# Reading a Nanobody's Interface with a Truncated Hemoglobin

A phenylalanine stands on a helix of our target, a truncated hemoglobin from Cyclobacteriaceae, offering a nonpolar ring among many polar neighbours. Facing it is a 116-residue nanobody. Nothing here has been measured: the structures and all effects on binding are computed.

Target sequence: MNEFQTVYQAIGEEKIKELAKYFYEGVAQNEALRALYPSDLEAAEERLFLFLLQVFGGPTTYSEQRGHPRLRMRHLEWAIDDNMRNHWLSTMFTAMDKISVEQNIKELMMSYFVKVANHMINQ

Starting nanobody: QLQLVESGGGLVQAGGSMRLSCAASGSAPTVWAGWHRQAPGKQRELVAAIVGGGTAYDDSVKGRFTISRDNTKNTVYLQMNSLKVEDTAVYYCARITRGSLTDSYWGQGTQVTVSS

Predicted complex (target, then binder):
Amino acid sequence: MNEFQTVYQAIGEEKIKELAKYFYEGVAQNEALRALYPSDLEAAEERLFLFLLQVFGGPTTYSEQRGHPRLRMRHLEWAIDDNMRNHWLSTMFTAMDKISVEQNIKELMMSYFVKVANHMINQ
Amino acid sequence: QLQLVESGGGLVQAGGSMRLSCAASGSAPTVWAGWHRQAPGKQRELVAAIVGGGTAYDDSVKGRFTISRDNTKNTVYLQMNSLKVEDTAVYYCARITRGSLTDSYWGQGTQVTVSS
């Protein structure tokens, strides 16, 4: 099972695409989160998909299109407070429940999201 | 609405264990629950979360802390083992319900102090 070096190698592009899709479906249903995003969620979904691909060890398309990345969630364009963090994580974890991924890999991805969510602090 | 009450905090020596409880009053379905902590002068951080059947942890507590819940008691727990001085903080329980629009429900917090 764990012969793969990256999440991307283990689950592939299609699962990451599904995750981004389900996440933004969740954003559309969450009034608090929806208010933080521009009217065009499709563009935001594509940006998240490309970001997640790169972060989890896949193609570097995100960096190639957007210059040198800070591989942080600044591309998510949302306010940083405890309540929004909780809503964001709840939405992402619910989306994770909808994709078919082995539990140990799911836990690695979820831990990454907790780490990012804790470090998205600006003044 | 939903009211959350944390309990179980206190003083413990480094290396020790402690279990925190977060009991909820009210019947709103919980979709997400998390334990957060705030050390003096620092921002509040998420240390553990539970959603559906899955759990997640911040790297600083993984392997030492375990989040769980008992739906029959409408209570979420945090079991803390191998405690370190840097775990000293006020610990807060938070929940999101299906009807929440903008805010999480938060408890009042419980102090955990780990002495060397």

Numbering runs sequentially along each chain and follows no antibody scheme. That ring is target Phe93, and the binder's CDR2 loop rests against it. CDR1 and CDR3 meet around target Asn86, while the framework reaches target Asp82 and Asn118. Each mutant is made from, and compared with, the best binder so far, which we call the working design.

## Mutant 1

Problem: Binder Tyr57 in CDR2 grazes target Ser111 and Val114, and Thr102 in CDR3 rests on target Ala32. Does Y57N with T102S reduce affinity?

Solution: No, predicted affinity seems steady, and we keep the starting design. The backbone at 57 now hydrogen-bonds to target Ser111, and that at 102 to target His87. New hydrogen bonds need not bring a net gain.

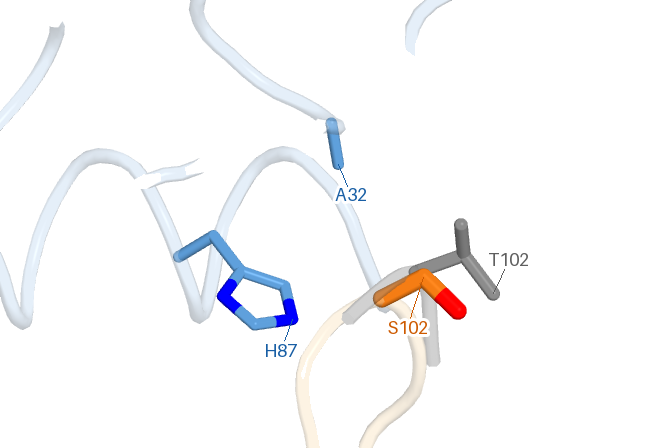
T102S near target Ala32 and His87, with the old side chain gray, the new one orange and target residues blue. Dashes in these pictures mark polar contacts in a single prediction; the text goes by what most predictions agree on, which may be fewer bonds.

## Mutant 2

Problem: Trp32 in CDR1 lies against target Asn86 and Ser90, and binder Thr102 against target Ala32. Would W32F with T102Y bind better or worse?

Solution: Better; predicted binding improves, and this becomes the working design. Phe32 keeps both partners, and Tyr102 meets target Asn30. Framework Arg44 and Leu46 add contacts with target Arg85 and Leu89, respectively. This pair alone cannot tell us which mutation helps.

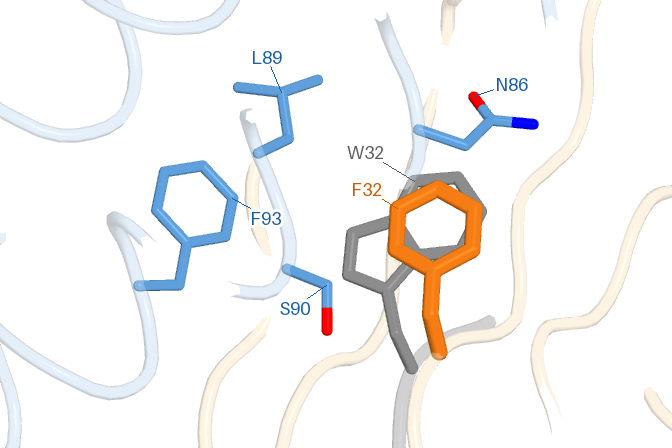
W32F beside target Asn86, Leu89, Ser90 and Phe93.

## Mutant 3

Problem: Binder Phe32 sits on target Asn86 and Ser90. Does the reversal F32W outperform the working design?

Solution: No, it is predicted to underperform, so Phe32 stays. Tryptophan additionally touches target Leu89, and binder Tyr102 gains a hydrogen bond to target Glu31. Despite those extra contacts, the smaller ring probably fits this helix more comfortably.

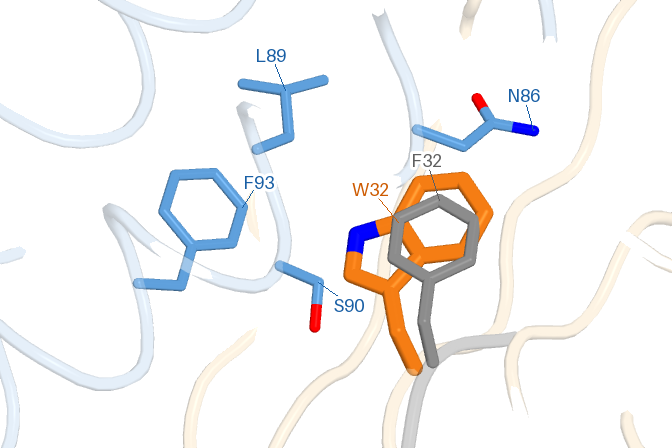
F32W beside target Asn86, Leu89, Ser90 and Phe93.

## Mutant 4

Problem: Neither Ala33 in CDR1 nor Gly99 in CDR3 has a lasting target contact. What do A33S and G99S do to recognition?

Solution: Predicted recognition looks essentially the same, and neither is kept. The serines also find no steady partner, which probably explains the indifference.

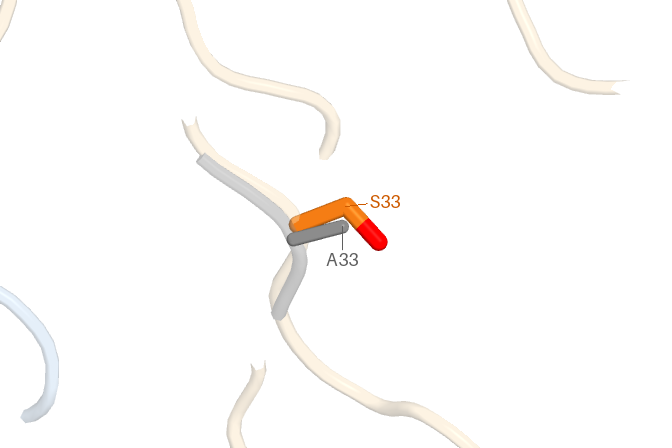
A33S, with no target residue near enough to draw.

## Mutant 5

Problem: F32R puts a positive charge where the binder's ring meets target Asn86 and Ser90. How would you characterise its impact on the bound state?

Solution: The modelled bound state is greatly destabilised, and we keep Phe32. No reliable pose emerges. A flexible, charged chain is presumably a poor substitute for a flat packing surface.

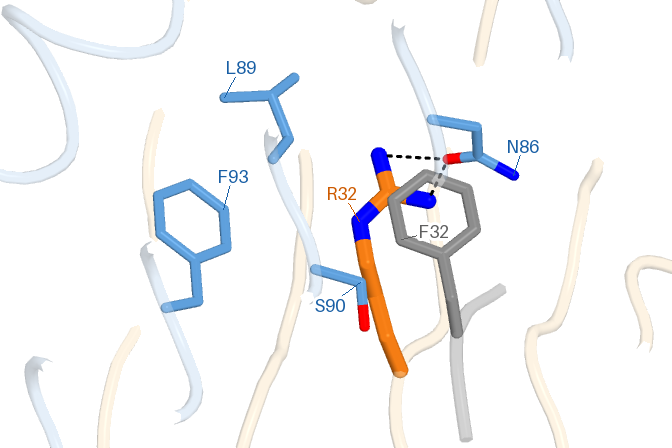
F32R with target Asn86, Leu89, Ser90 and Phe93.

## Mutant 6

Problem: Gly52 in CDR2 skims target Asp97, and Ser104 in CDR3 hydrogen-bonds to target Asn83. Does binding get worse or better with G52Y and S104Y?

Solution: Far worse, by prediction, so both are dropped. The binder adopts a different pose, with Tyr52 on target Gln103, Glu107 and Met110, and Tyr104 on target Arg85, Asn86 and Leu89. The original arrangement may lack room for one or both rings.

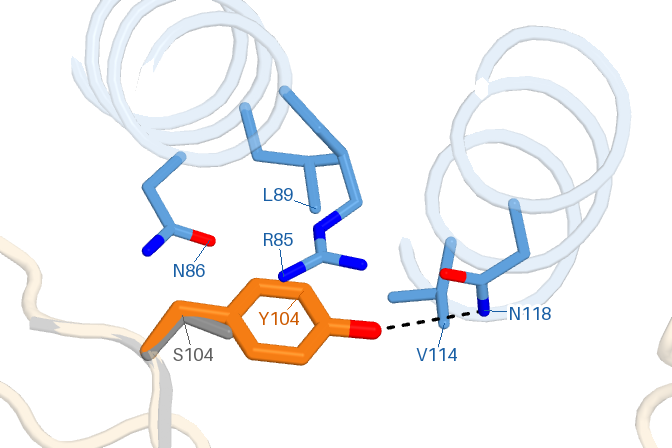
S104Y near target Arg85, Asn86 and Leu89, with the old binder laid onto the new pose.

## Mutant 7

Problem: Gly53 in CDR2 brushes target Asp97, while Ile96 in CDR3 leans on target Asn86 and His87. Do G53L and I96Y reduce affinity?

Solution: Yes, predicted affinity falls sharply, and neither is kept. Leu53 finds no steady partner. Tyr96 hydrogen-bonds to target His87 and touches Ser90, while framework His36 switches its hydrogen bond from target Asn86 to Arg85. Tyrosine may crowd the interface, though leucine could share the blame.

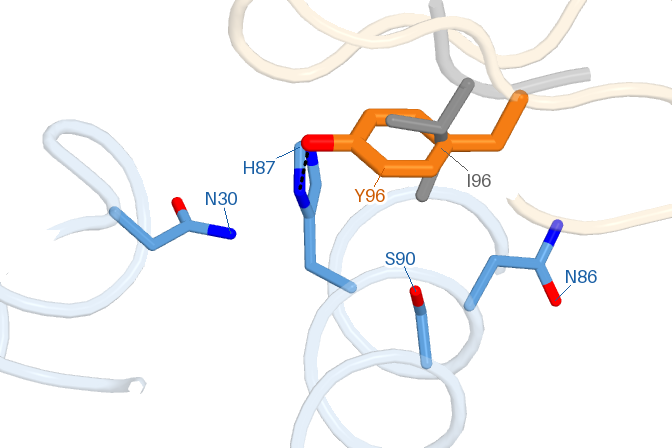
I96Y among target Asn30, Asn86, His87 and Ser90.

## Mutant 8

Problem: Binder Tyr102 rests on target Asn30. Suppose you are considering ordering Y102S: does it bind better or worse?

Solution: Neither; predicted binding is about the same, and Tyr102 stays. Ser102 makes a backbone hydrogen bond to target His87, and framework Leu46 reaches target Arg85. The ring appears dispensable.

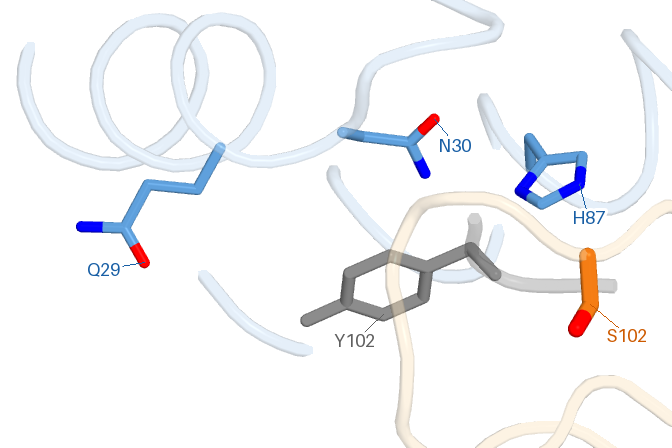
Y102S near target Gln29, Asn30 and His87.

## Mutant 9

Problem: Binder Phe32 covers target Asn86 and Ser90, and Asp58 in CDR2 hydrogen-bonds to target Asn118. Is it fair to say that F32V with D58G outperforms the working design?

Solution: No, it is predicted to underperform badly and is set aside. No trustworthy pose is found. Losing the ring, the aspartate's hydrogen bond or both could be responsible.

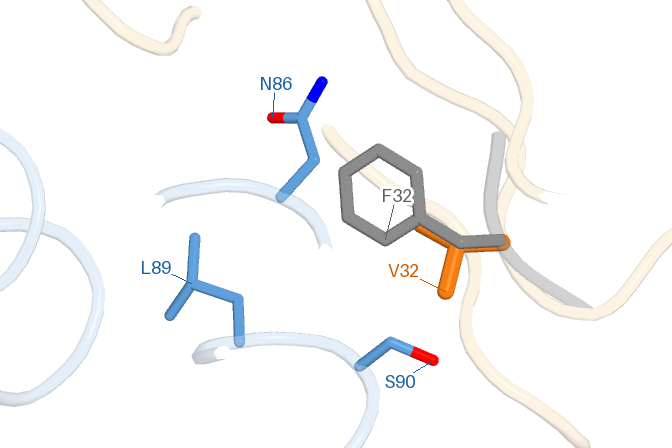
F32V laid onto the earlier pose, beside target Asn86, Leu89 and Ser90.

## Mutant 10

Problem: In CDR2, Thr55 just reaches target Met110, and Asp58 bonds to target Asn118. How do T55N and D58K affect recognition?

Solution: Predicted recognition suffers, so we keep neither. Asn55 has no steady contact, and Lys58 only grazes target Met120. The pose shifts, taking binder Phe32 from target Asn86 and Ser90 to Val114. The charge reversal may release an anchor, but its effect is not isolated.

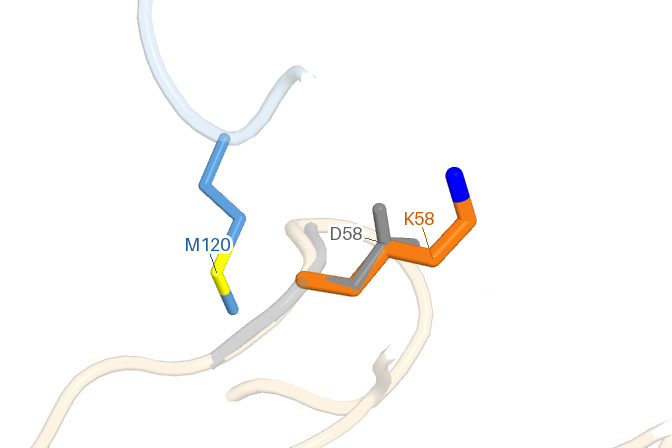
D58K near target Met120, with the old binder laid onto the new pose.

## Mutant 11

Problem: In CDR3, Tyr102 touches target Asn30, while Asp103 currently has no steady partner. What do Y102T and D103S do to the bound state?

Solution: Its predicted stability is essentially unaltered, and the working design stands. Thr102 skims target Ala32, Met84 and His87, and binder Ser103 makes a backbone hydrogen bond to that histidine. This stretch of loop seems adaptable.

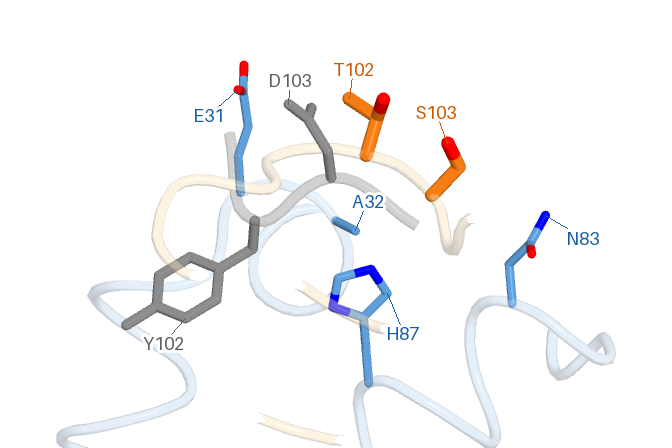
Y102T and D103S near target Glu31, Ala32, Asn83 and His87, with the old binder laid onto the new pose.

## Mutant 12

Problem: Binder Phe32 lies on target Asn86 and Ser90, and binder Gly52 brushes target Asp97. Is binding worse or better with F32R and G52L?

Solution: Much worse, the prediction says, and both are discarded. There is no dependable pose to inspect. Since F32R alone fares similarly, we learn little about Leu52.

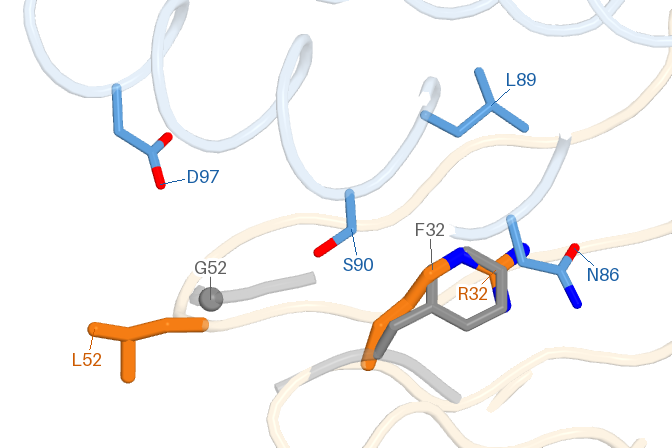
F32R and G52L laid onto the earlier pose, with target Asn86, Leu89, Ser90 and Asp97.

## Mutant 13

Problem: Binder Phe32 contacts target Asn86 and Ser90, while Ser100 in CDR3 lightly touches target Glu31. Do F32N and S100W reduce affinity?

Solution: Yes, computed affinity drops steeply, and neither is retained. Asn32 hydrogen-bonds to target Ser90, and Trp100 rests on target Gln29. These contacts plausibly fail to replace the phenyl ring's packing, although tryptophan may carry its own cost.

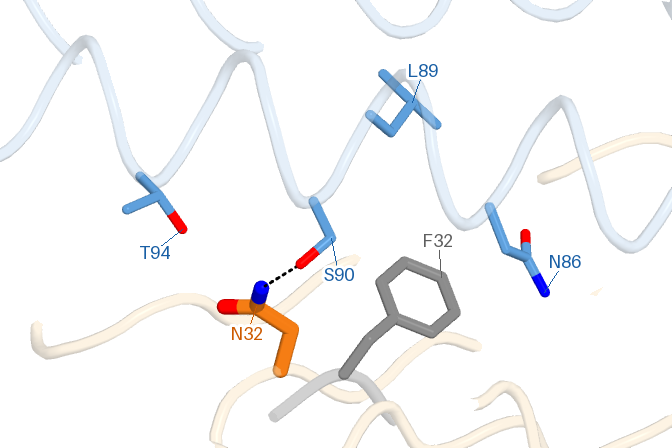
F32N beside target Asn86, Leu89, Ser90 and Thr94.

## Mutant 14

Problem: Binder Gly53 makes glancing contact with target Asp97. Would G53H bind better or worse?

Solution: Neither; expected binding is about the same, so glycine remains. Histidine also only grazes Asp97, suggesting that its ring adds little to the interface.

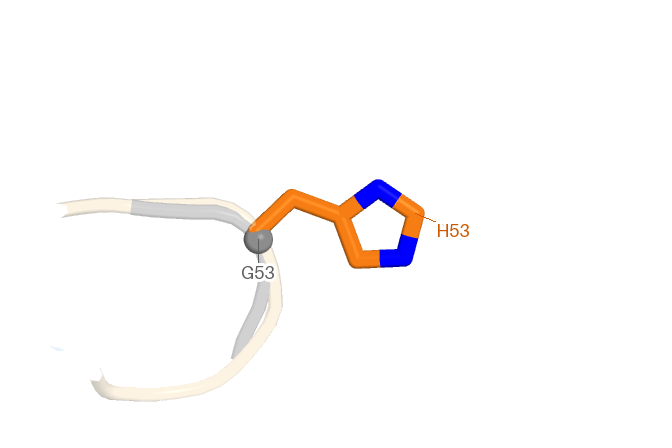
G53H, with no target residue near enough to draw.

## Mutant 15

Problem: Binder Ala33 has no steady contact, and Gly54 in CDR2 skims target Met110. Does A33S with G54L outperform the working design?

Solution: Yes, it is predicted to, and we carry both forward. Leu54 settles against target Met96, Asp97 and Met110, while Ser33 remains unengaged. Leucine suits those nonpolar methionines and is the likelier contributor, though it is not tested alone.

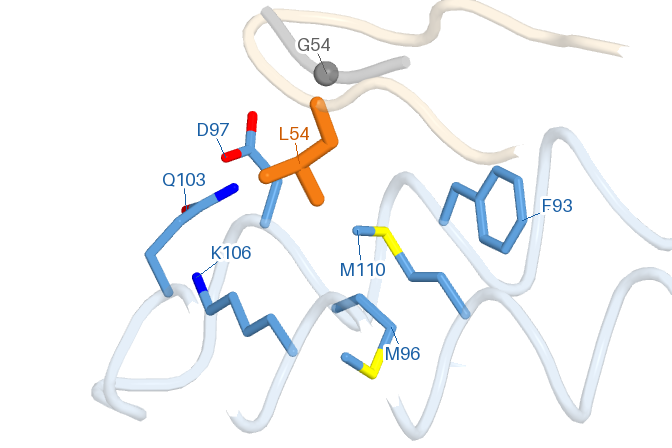
G54L among target Phe93, Met96, Asp97, Lys106 and Met110.

## Mutant 16

Problem: Binder Tyr102 now touches target Ala32 and Met84 and hydrogen-bonds to Asp81 and His87. Binder Ser104 bonds to target Asn83 and Asn86. How do Y102P and S104G affect recognition?

Solution: Modelled recognition looks much the same, and neither is adopted. Pro102 preserves the Ala32 contact and the backbone bond to His87, while Gly104 merely brushes Asn83. Binder Leu101 gains contact with target His87, perhaps offsetting the lost bonds.

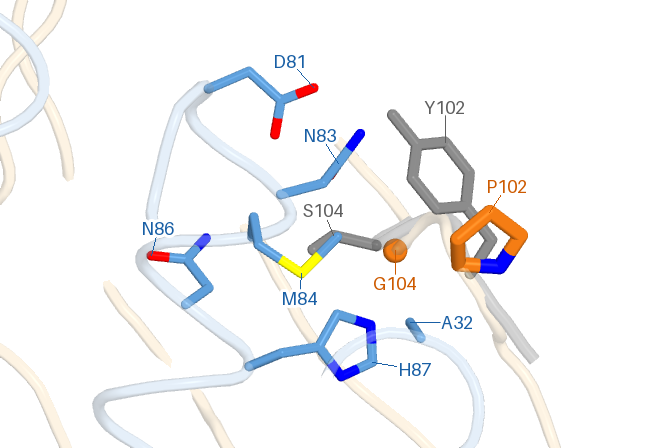
Y102P and S104G near target Ala32, Asp81, Asn83, Met84, Asn86 and His87.

## Mutant 17

Problem: Binder Gly52 scarcely reaches target Asp97. How would you describe the impact of G52A on the bound state?

Solution: The modelled bound state is stabilised, and Ala52 joins the working design. It presses against Asp97, while binder Val31 and Val51 gain contacts with target Ser90, although some CDR3 hydrogen bonds disappear. The methyl group may fill a small gap or stiffen the loop.

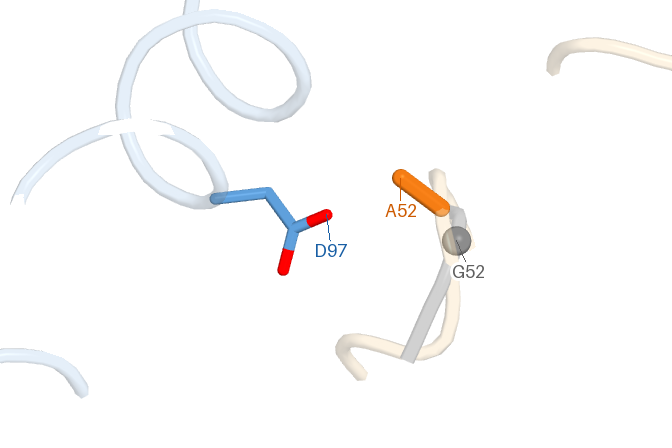
G52A beside target Asp97.

## Mutant 18

Problem: In CDR3, Arg98 grazes target Gln29, and Leu101 rests on target Glu31. Does binding get worse or better with R98K and L101Q?

Solution: Most likely neither, by prediction, so the working design stands. Lys98 has no steady contact, and Gln101 only skims Glu31. These contacts probably contribute little.

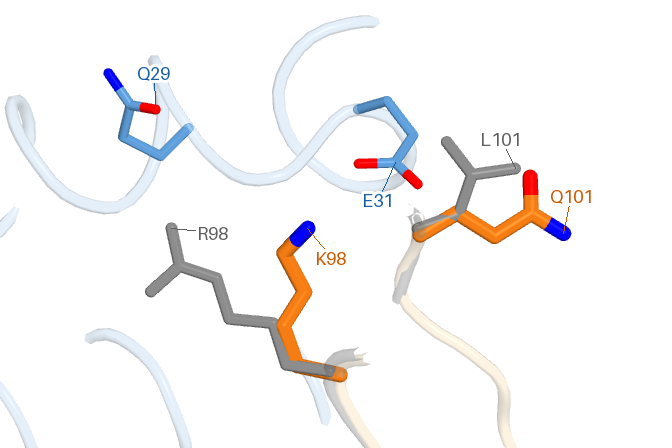
R98K and L101Q near target Gln29 and Glu31.

## Mutant 19

Problem: Binder Phe32 and Ile96 both lean on target Asn86, and on target Ser90 and His87, respectively. Do F32T and I96E reduce affinity?

Solution: Yes, predicted affinity falls a long way, and both are rejected. No credible pose emerges. Making both side chains polar probably sacrifices packing, but we cannot divide the loss between them.

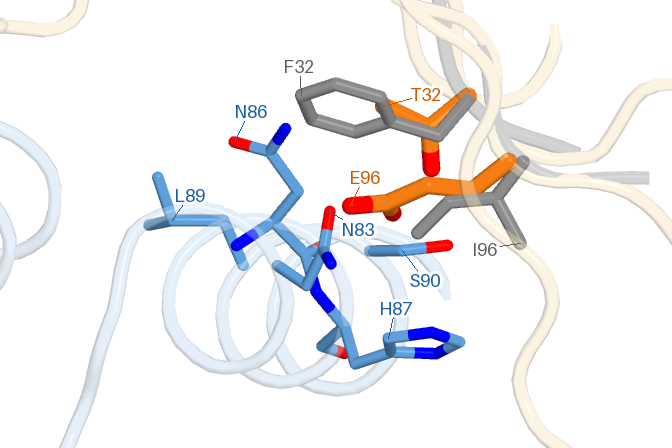
F32T and I96E laid onto the earlier pose, near target Asn86, His87 and Ser90.

## What the target asks of a binder

The best design is mutant 17, which carries W32F, A33S, G52A, G54L and T102Y and is predicted to bind far better than the start.

Final sequence: QLQLVESGGGLVQAGGSMRLSCAASGSAPTVFSGWHRQAPGKQRELVAAIVAGLTAYDDSVKGRFTISRDNTKNTVYLQMNSLKVEDTAVYYCARITRGSLYDSYWGQGTQVTVSS

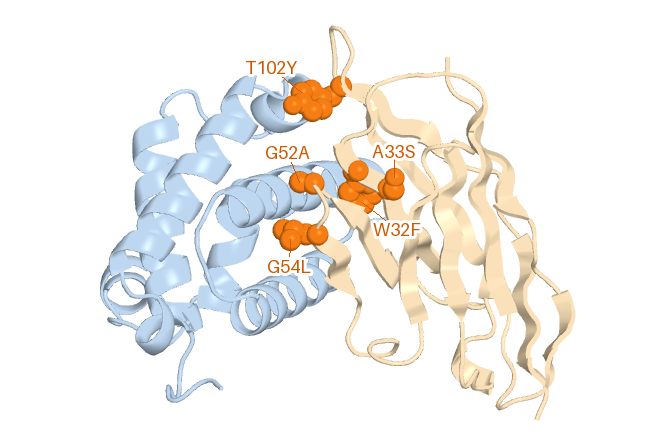
The final complex, with the target pale blue, the binder pale orange and side chains that differ from the start as orange spheres.

The predictions favor phenylalanine at binder position 32, against target Asn86 and Ser90. Tryptophan does worse there, and every mutant lacking an aromatic ring at 32 does far worse, though most carry a second mutation. In CDR2, they favor a small alanine at 52 against target Asp97 and probably leucine at 54 against target Met96 and Met110. Binder Val51 and Ala56 cover target Phe93.

The binder's nonpolar Ile96 and hydrogen-bonding Asp58 look worth preserving, on evidence from paired mutations only. Framework His36, Arg44, Leu46 and Trp106 also line the modelled interface, with Arg44 forming a salt bridge to target Asp82, but none is varied. Binder position 102 accepts many side chains.

The predictions argue against arginine at 32 and, less certainly, against other nonaromatic residues there, bulk at 52 or 104, tyrosine or glutamate at 96, and giving up the aspartate at 58.